# Mutational analysis of a minibinder against Pcc1

The site addressed on the transcription factor Pcc1, from Saccharomycetales, posed a mixed chemical problem. A β-strand offered backbone hydrogen-bonding groups, while the helix beside it presented hydrophobic side chains interspersed with acidic and basic ones. A partner had to cover the nonpolar surface while accommodating the polar groups around it.

Target sequence: MATSLPYTLNLSIPFESARQAEIACKTLSPDPILKVNELNVKYSHDSNTLTCAFSGVSDRVIRVAVSNVIDNIKTIIECMDEFDGKEDELFQ

Starting minibinder, 94 residues: SKYFLKLKIKIENPEKELFKLLLDILKIIIKKFRAPKGFPLKVNITASLEGGTITVDLEIIFEEVDEDVDEDEVLEELEEEAEEIVEEVKKKAQ

Backbone model:
């Protein structure tokens, strides 16, 4: 029975708009969890807030997962800025 | 028994992109924070951005302490880690 995930972390992040939080939620949600017995991550959005709910076998597993999600959020925001009329910073 | 540690970090920096700074602060918090050995922890991190102010509320709840563990010592260690996190965050926000 490898279904016990006793370490949990809930992370709530405010975006500039509800649209941004929704996009981030939907972009993050398709990522497969390669070690389902060791980590579970659930994403939801409400208003301008993204909530990420982590459950894991250890604090280390959660730290790695949270760090990865934060990095993904940075990428998502950079892409949204690029396509929402802020010109391509990639040209610089 | 249940124990509760709450830490509130408040950074005022109207001249920076606050969202990107918030994400950097969250990475600092996550990288430095460690669960006490053998304790299943529950952590809630709630961030808000209002005007030029970043607020991060960190709640740590832990249960089922081994009777051989000095609970006051564990809380003191967590508070010391929290103080180090606050100092590093303030340096990043400068």
């Amino acid at each position: 029975m490898a279904t016990s995930l006793p370490y949990t972390l809930n992370l709530s992040i405010p975006f500039e708009s509800a649209r941004q939080a929704e996009i981030a939620c939907k972009t993050l949600s398709p990522d497969p969890i390669l070690k389902v017995n060791e980590l579970n991550v659930k994403y939801s959005h409400d208003s301008n807030t993204l909530t990420c709910a982590f459950s894991g076998v250890s604090d280390r597993v959660i730290r790695v997962a949270v760090s990865n999600v934060i990095d993904n959020i940075k990428t998502i925001i950079e892409c949204m800025d690029e396509f929402d009329g802020k010109e391509d910073e990639l040209f610089q | 028994s249940k124990y509760f540690l709450k830490l509130k970090i408040k950074i005022e920096n109207p001249e920076k992109e606050l969202f990107k700074l918030l994400l950097d602060i969250l990475k600092i918090i996550i990288k430095k924070f460690r669960a006490p050995k053998g304790f299943p922890l529950k952590v809630n991190i709630t961030a808000s951005l209002e005007g030029g102010t970043i607020t991060v509320d960190l709640e740590i709840i832990f249960e089922e302490v081994d009777e051989d563990v000095d609970e006051d010592e564990v809380l003191e260690e967590l508070e010391e880690e929290a103080e180090e996190i606050v100092e590093e965050v303030k340096k990043k926000a400068q």

In the starting model, the binder's second strand paired with target Thr8, Asn10 and Ser12, and its first helix lay across the target's strand and helix. All structures and binding outcomes here came from computation, not experiment. Each candidate was compared with the incumbent, the best design up to that point.

## 1. K20R

Binder Lys20, in the first helix, made no persistent contact with the target. Judged against the starting design, the K20R variant's predicted hold was neither firmer nor looser, and the mutation was not kept. Arg20 formed a salt bridge with target Glu78, but an exposed ion pair may barely repay the cost of shedding water.

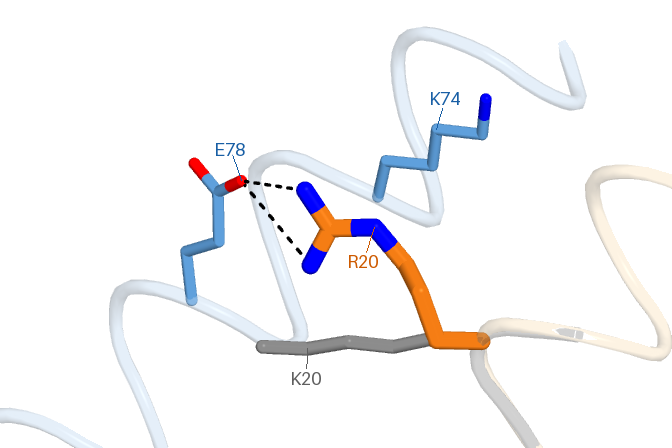
K20R near target Lys74 and Glu78, with the old side chain in gray, the new one in orange and target residues in blue. These views use one predicted model apiece and draw its polar contacts as dashes; some don't hold up in repeat predictions, and the text doesn't count them.

## 2. R34Q

Binder Arg34, in the loop after the first helix, lay against target Arg63 despite their shared positive charge. Once R34Q was introduced, the modelled interaction persisted essentially unaltered, and the incumbent stood. Gln34 only grazed target Asp59 and Arg63, while binder Ala35 and Pro40 lost contact with target Tyr7 and Pro6, respectively. Relief of repulsion may have been offset by lost packing.

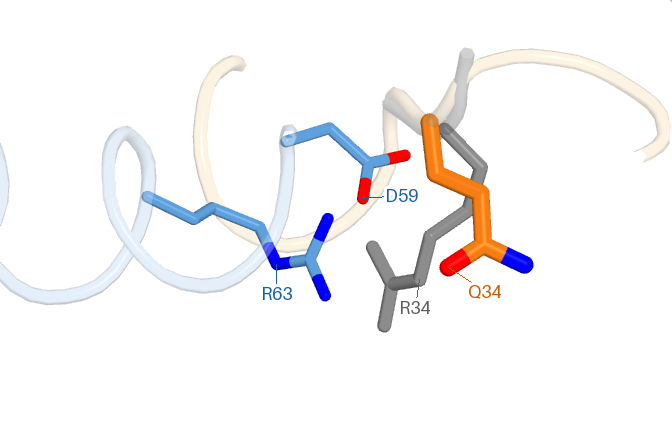
R34Q with target Asp59 and Arg63.

## 3. F19M

Binder Phe19, in the first helix, rested on a hydrophobic patch of target Ile13, Phe15, Ile73 and Ile77. With F19M, predicted binding was comparable, and phenylalanine was retained. Met19 no longer reached Ile73 but covered the rest of the patch, suggesting that a flexible nonpolar chain could stand in for the ring.

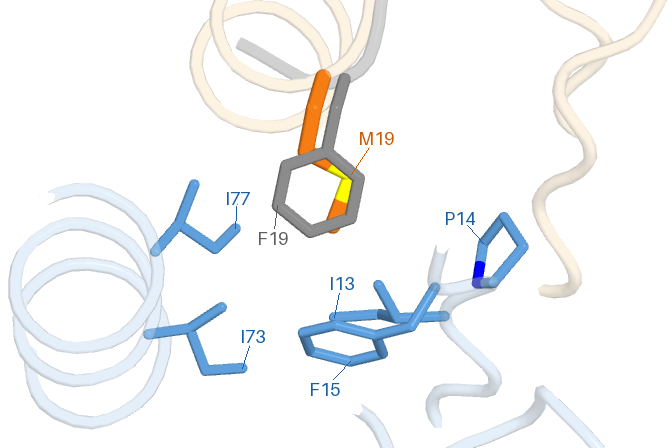
F19M with target Ile13, Pro14, Phe15, Ile73 and Ile77.

## 4. K27L

Binder Lys27, in the first helix, lay across target Ile70 and formed a salt bridge with Asp71. When K27L was applied, computed binding stayed flat, and the mutation was set aside. Leu27 touched target Ser67 and Ile70 but gave up the ion pair, and binder Ala35 lost contact with target Tyr7. Nonpolar packing plausibly compensated for the missing charge.

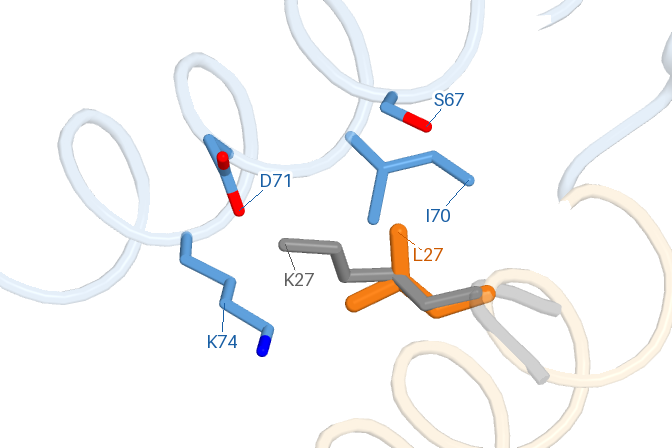
K27L with target Ser67, Ile70, Asp71 and Lys74.

## 5. E15K

Binder Glu15, in the loop preceding the first helix, had no lasting contact with the target. E15K was predicted to strengthen the complex, and this candidate became the incumbent. Lys15 also stayed clear of the target. Elsewhere, binder Pro40 gained contact with target Tyr7, and binder Phe39 lost its backbone hydrogen bond to that residue. These shifts did not readily explain the gain, although the charge reversal might have acted at a distance, since the target is acidic overall.

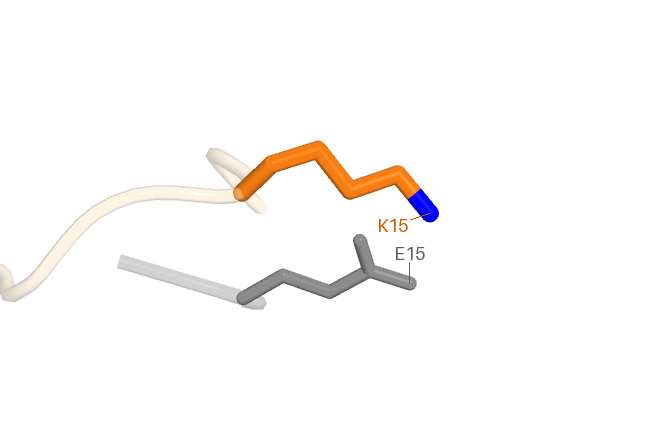
E15K, with no target residue near enough to be drawn.

## 6. L41Q

Binder Leu41, in the second strand, shared backbone hydrogen bonding with target Thr8. Relative to the E15K incumbent, the L41Q variant's predicted hold was looser, and it was discarded. Gln41 kept the pairing and touched target Tyr7, but binder Gly38 lost its backbone hydrogen bond to Tyr7 and Pro40 lost its contact there. The leucine may have supported the local conformation in a way that a polar amide could not.

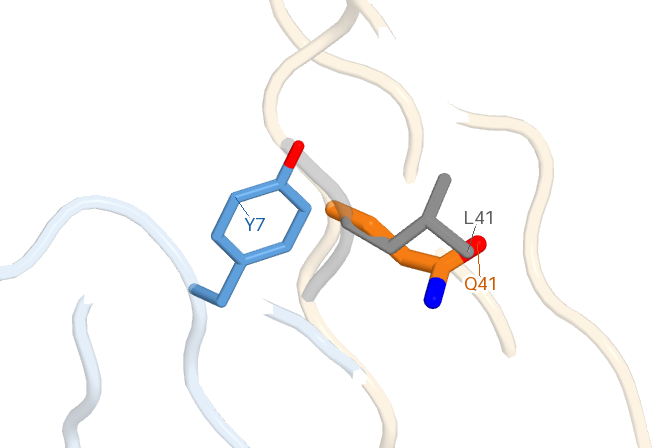
L41Q with target Tyr7.

## 7. R34A

Binder Arg34 abutted the similarly charged target Arg63. After R34A was introduced, the modelled interaction remained much the same, and the incumbent stayed. Ala34 made only glancing contact with target Asp59 and Arg63, and binder Phe39 regained its backbone hydrogen bond to target Tyr7. Taken with R34Q, this suggested that the arginine contributed little on balance.

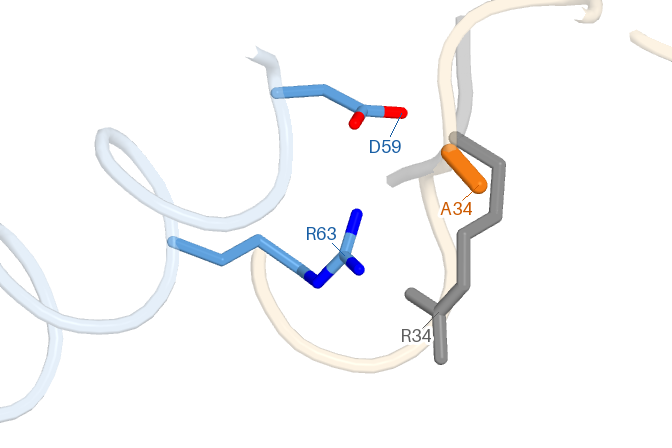
R34A with target Asp59 and Arg63.

## 8. L26I

Binder Leu26, in the first helix, sat against Leu11 and Ile13 of the target strand. With L26I, binding was expected to be comparable, and leucine was kept. Ile26 preserved these contacts and reached target Ile70, while binder Lys27 came near the positive charge of target Lys74. The isomers probably filled the space about equally well.

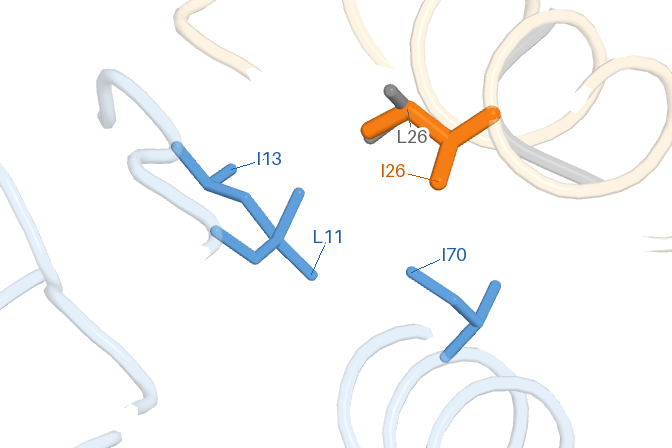
L26I with target Leu11, Ile13 and Ile70.

## 9. P40I

Binder Pro40, early in the second strand, touched target Pro6 and Tyr7. When P40I was applied, computed binding went up, and the mutation joined E15K in the incumbent. Ile40 contacted the same residues, while the backbone hydrogen bond to Tyr7 passed from binder Gly38 to Phe39. That bond had also appeared with R34A without benefit, so it was unlikely to be the whole explanation. Isoleucine favors extended backbones and, unlike proline, has an amide hydrogen, so it may have steadied the pairing strand.

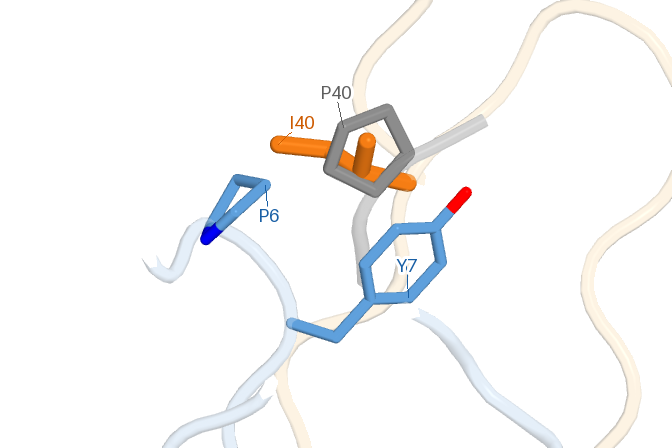
P40I with target Pro6 and Tyr7.

## 10. L26A

Binder Leu26 covered target Leu11 and Ile13 in the middle of the interface. L26A was predicted to weaken the complex relative to the E15K+P40I incumbent and was not adopted. Ala26 merely brushed target Leu11 and Ile70, although binder Leu22 gained contact with target Ile13. Because isoleucine had been tolerated, the likely cause was lost hydrophobic volume.

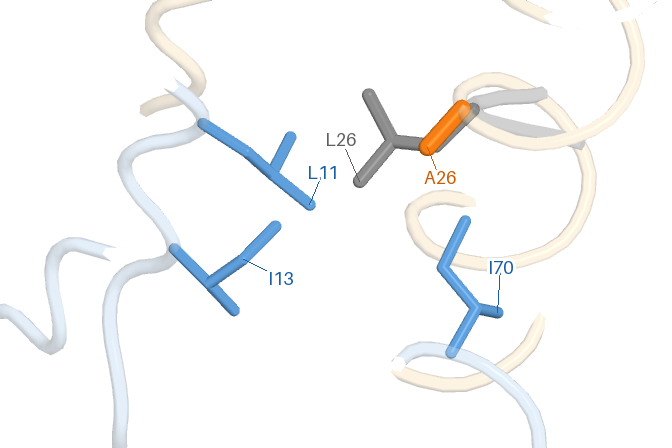
L26A with target Leu11, Ile13 and Ile70.

## 11. K20R

Binder Lys20, which lacked a stable target contact, was mutated again, now in the E15K+P40I background. The K20R variant's predicted hold was about as firm as the incumbent's, so lysine remained. Arg20 formed salt bridges with target Glu78 and Asp81. As before, ion pairing at this probably solvent-exposed edge brought no evident advantage.

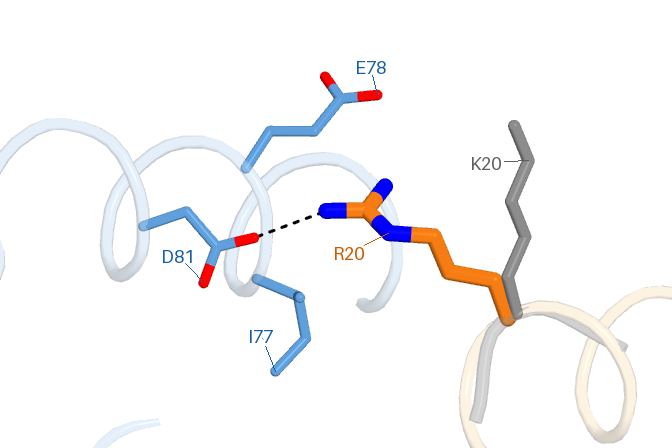
K20R with target Ile77, Glu78 and Asp81.

## 12. I30V

Binder Ile30, late in the first helix, nestled against Arg63 and Val66 of the target helix. Once I30V was introduced, the modelled interaction was essentially unchanged, and the incumbent stood. Val30 kept the same partners, suggesting that a slightly smaller β-branched side chain was sufficient.

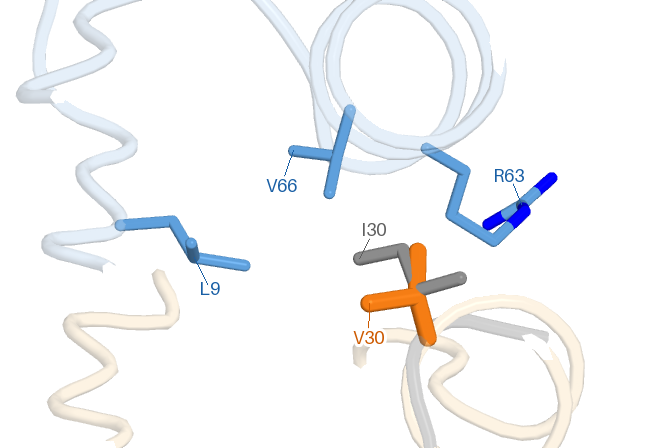
I30V with target Leu9, Arg63 and Val66.

## 13. I30W

The same binder residue, Ile30, adjoined target Arg63 and Val66. With I30W, predicted binding was poorer, and the candidate was dropped. Trp30 kept Val66 but exchanged Arg63 for target Leu9, while binder Ile45 lost its own contact with Leu9. The indole was probably too bulky for a space that isoleucine and valine both fitted.

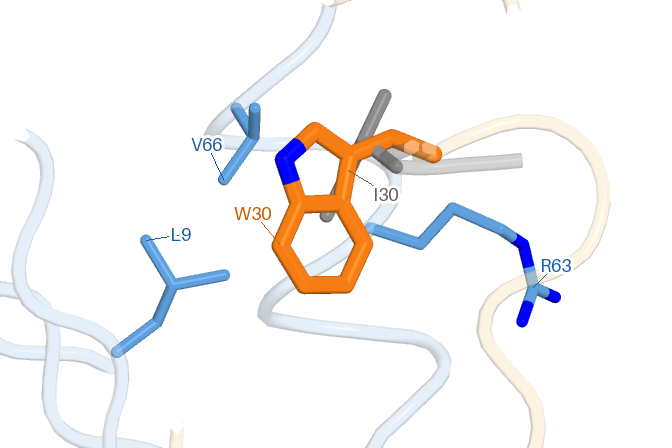
I30W with target Leu9, Arg63 and Val66.

## 14. F33V

Binder Phe33, in the loop after the first helix, contacted target Leu9, Asp59, Ile62 and Arg63 and made a backbone hydrogen bond to Arg63. When F33V was applied, computed binding stayed level, and phenylalanine was retained. Val33 preserved only the hydrogen bond. The contacts did not explain why losing so much packing cost so little.

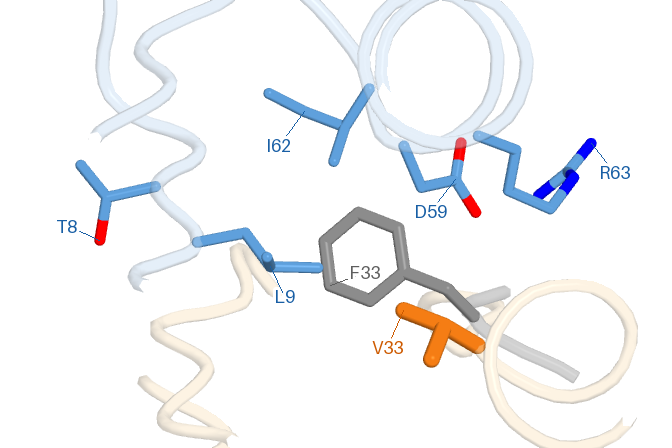
F33V with target Thr8, Leu9, Asp59, Ile62 and Arg63.

## 15. V43E

Binder Val43, in the second strand, paired through its backbone with target Thr8 and Asn10 and leaned on Leu9. V43E was expected to leave the complex about as strong as before and was not carried forward. Glu43 kept these interactions and formed a salt bridge with target Arg63, but it also approached the negative charge of target Asp59. Binder Arg34 lost contact with Arg63. Attraction and repulsion may have roughly cancelled.

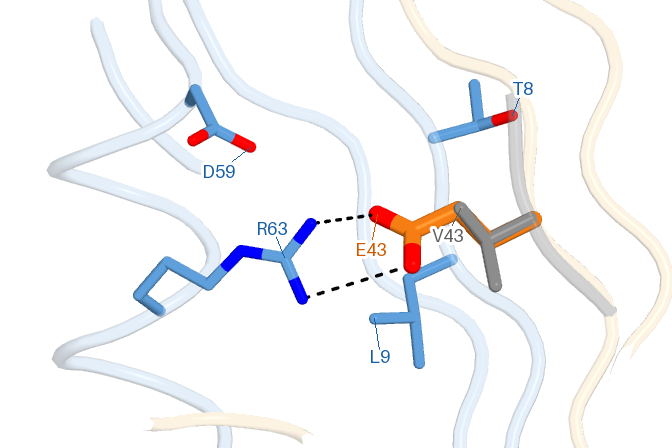
V43E with target Thr8, Leu9, Asp59 and Arg63.

## 16. L26I

Binder Leu26, lying against target Leu11 and Ile13, was again replaced by isoleucine, this time alongside E15K+P40I. The L26I variant's predicted hold was neither firmer nor looser, and the incumbent stayed. Ile26 again added target Ile70, while binder Ile30 shifted from target Arg63 to Ser67. Nonpolar bulk appeared to matter more here than the position of the branch.

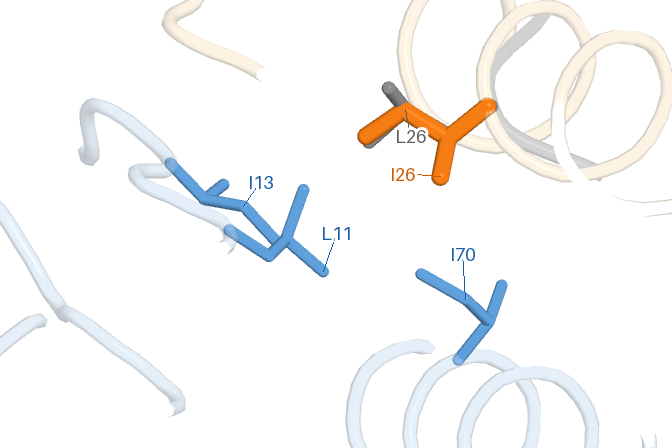
L26I with target Leu11, Ile13 and Ile70.

## Final design and preferences of the site

The best design was E15K+P40I. Its predicted binding was far better than that of the starting design, and its interface was modelled with confidence.

Final sequence: SKYFLKLKIKIENPKKELFKLLLDILKIIIKKFRAPKGFILKVNITASLEGGTITVDLEIIFEEVDEDVDEDEVLEELEEEAEEIVEEVKKKAQ

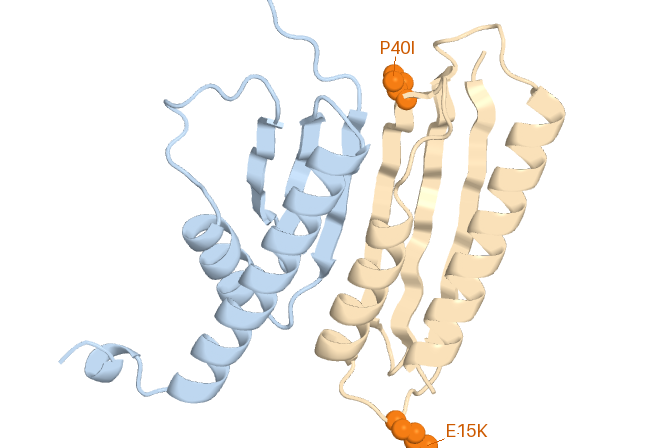
The final complex, with the target in pale blue, the binder in pale orange and the side chains that differ from the start as orange spheres.

The predictions favored a binder that extended the target's sheet and covered the adjacent hydrophobic surface. Binder Leu41, Val43, Ile45 and Ala47 supplied the backbone pairing with target Thr8, Asn10 and Ser12. On that strand, isoleucine was preferred to proline at position 40, and leucine to glutamine at 41. Away from the interface, lysine was preferred to glutamate at 15, for reasons that remained uncertain.

On the binder helix, the models favored leucine or isoleucine at 26, over target Leu11 and Ile13, and isoleucine or valine at 30, against target Val66. Position 19 accepted phenylalanine or methionine. Binder Leu23 also covered the target helix and Asp24 paired with target Lys74, but neither was varied.

New salt bridges from binder positions 20 and 43 brought no predicted gain, and replacing Lys27, Phe33 or Arg34 individually carried no clear cost. The changes to avoid, according to the predictions, were shrinking position 26 to alanine, enlarging 30 to tryptophan and placing polar glutamine at 41.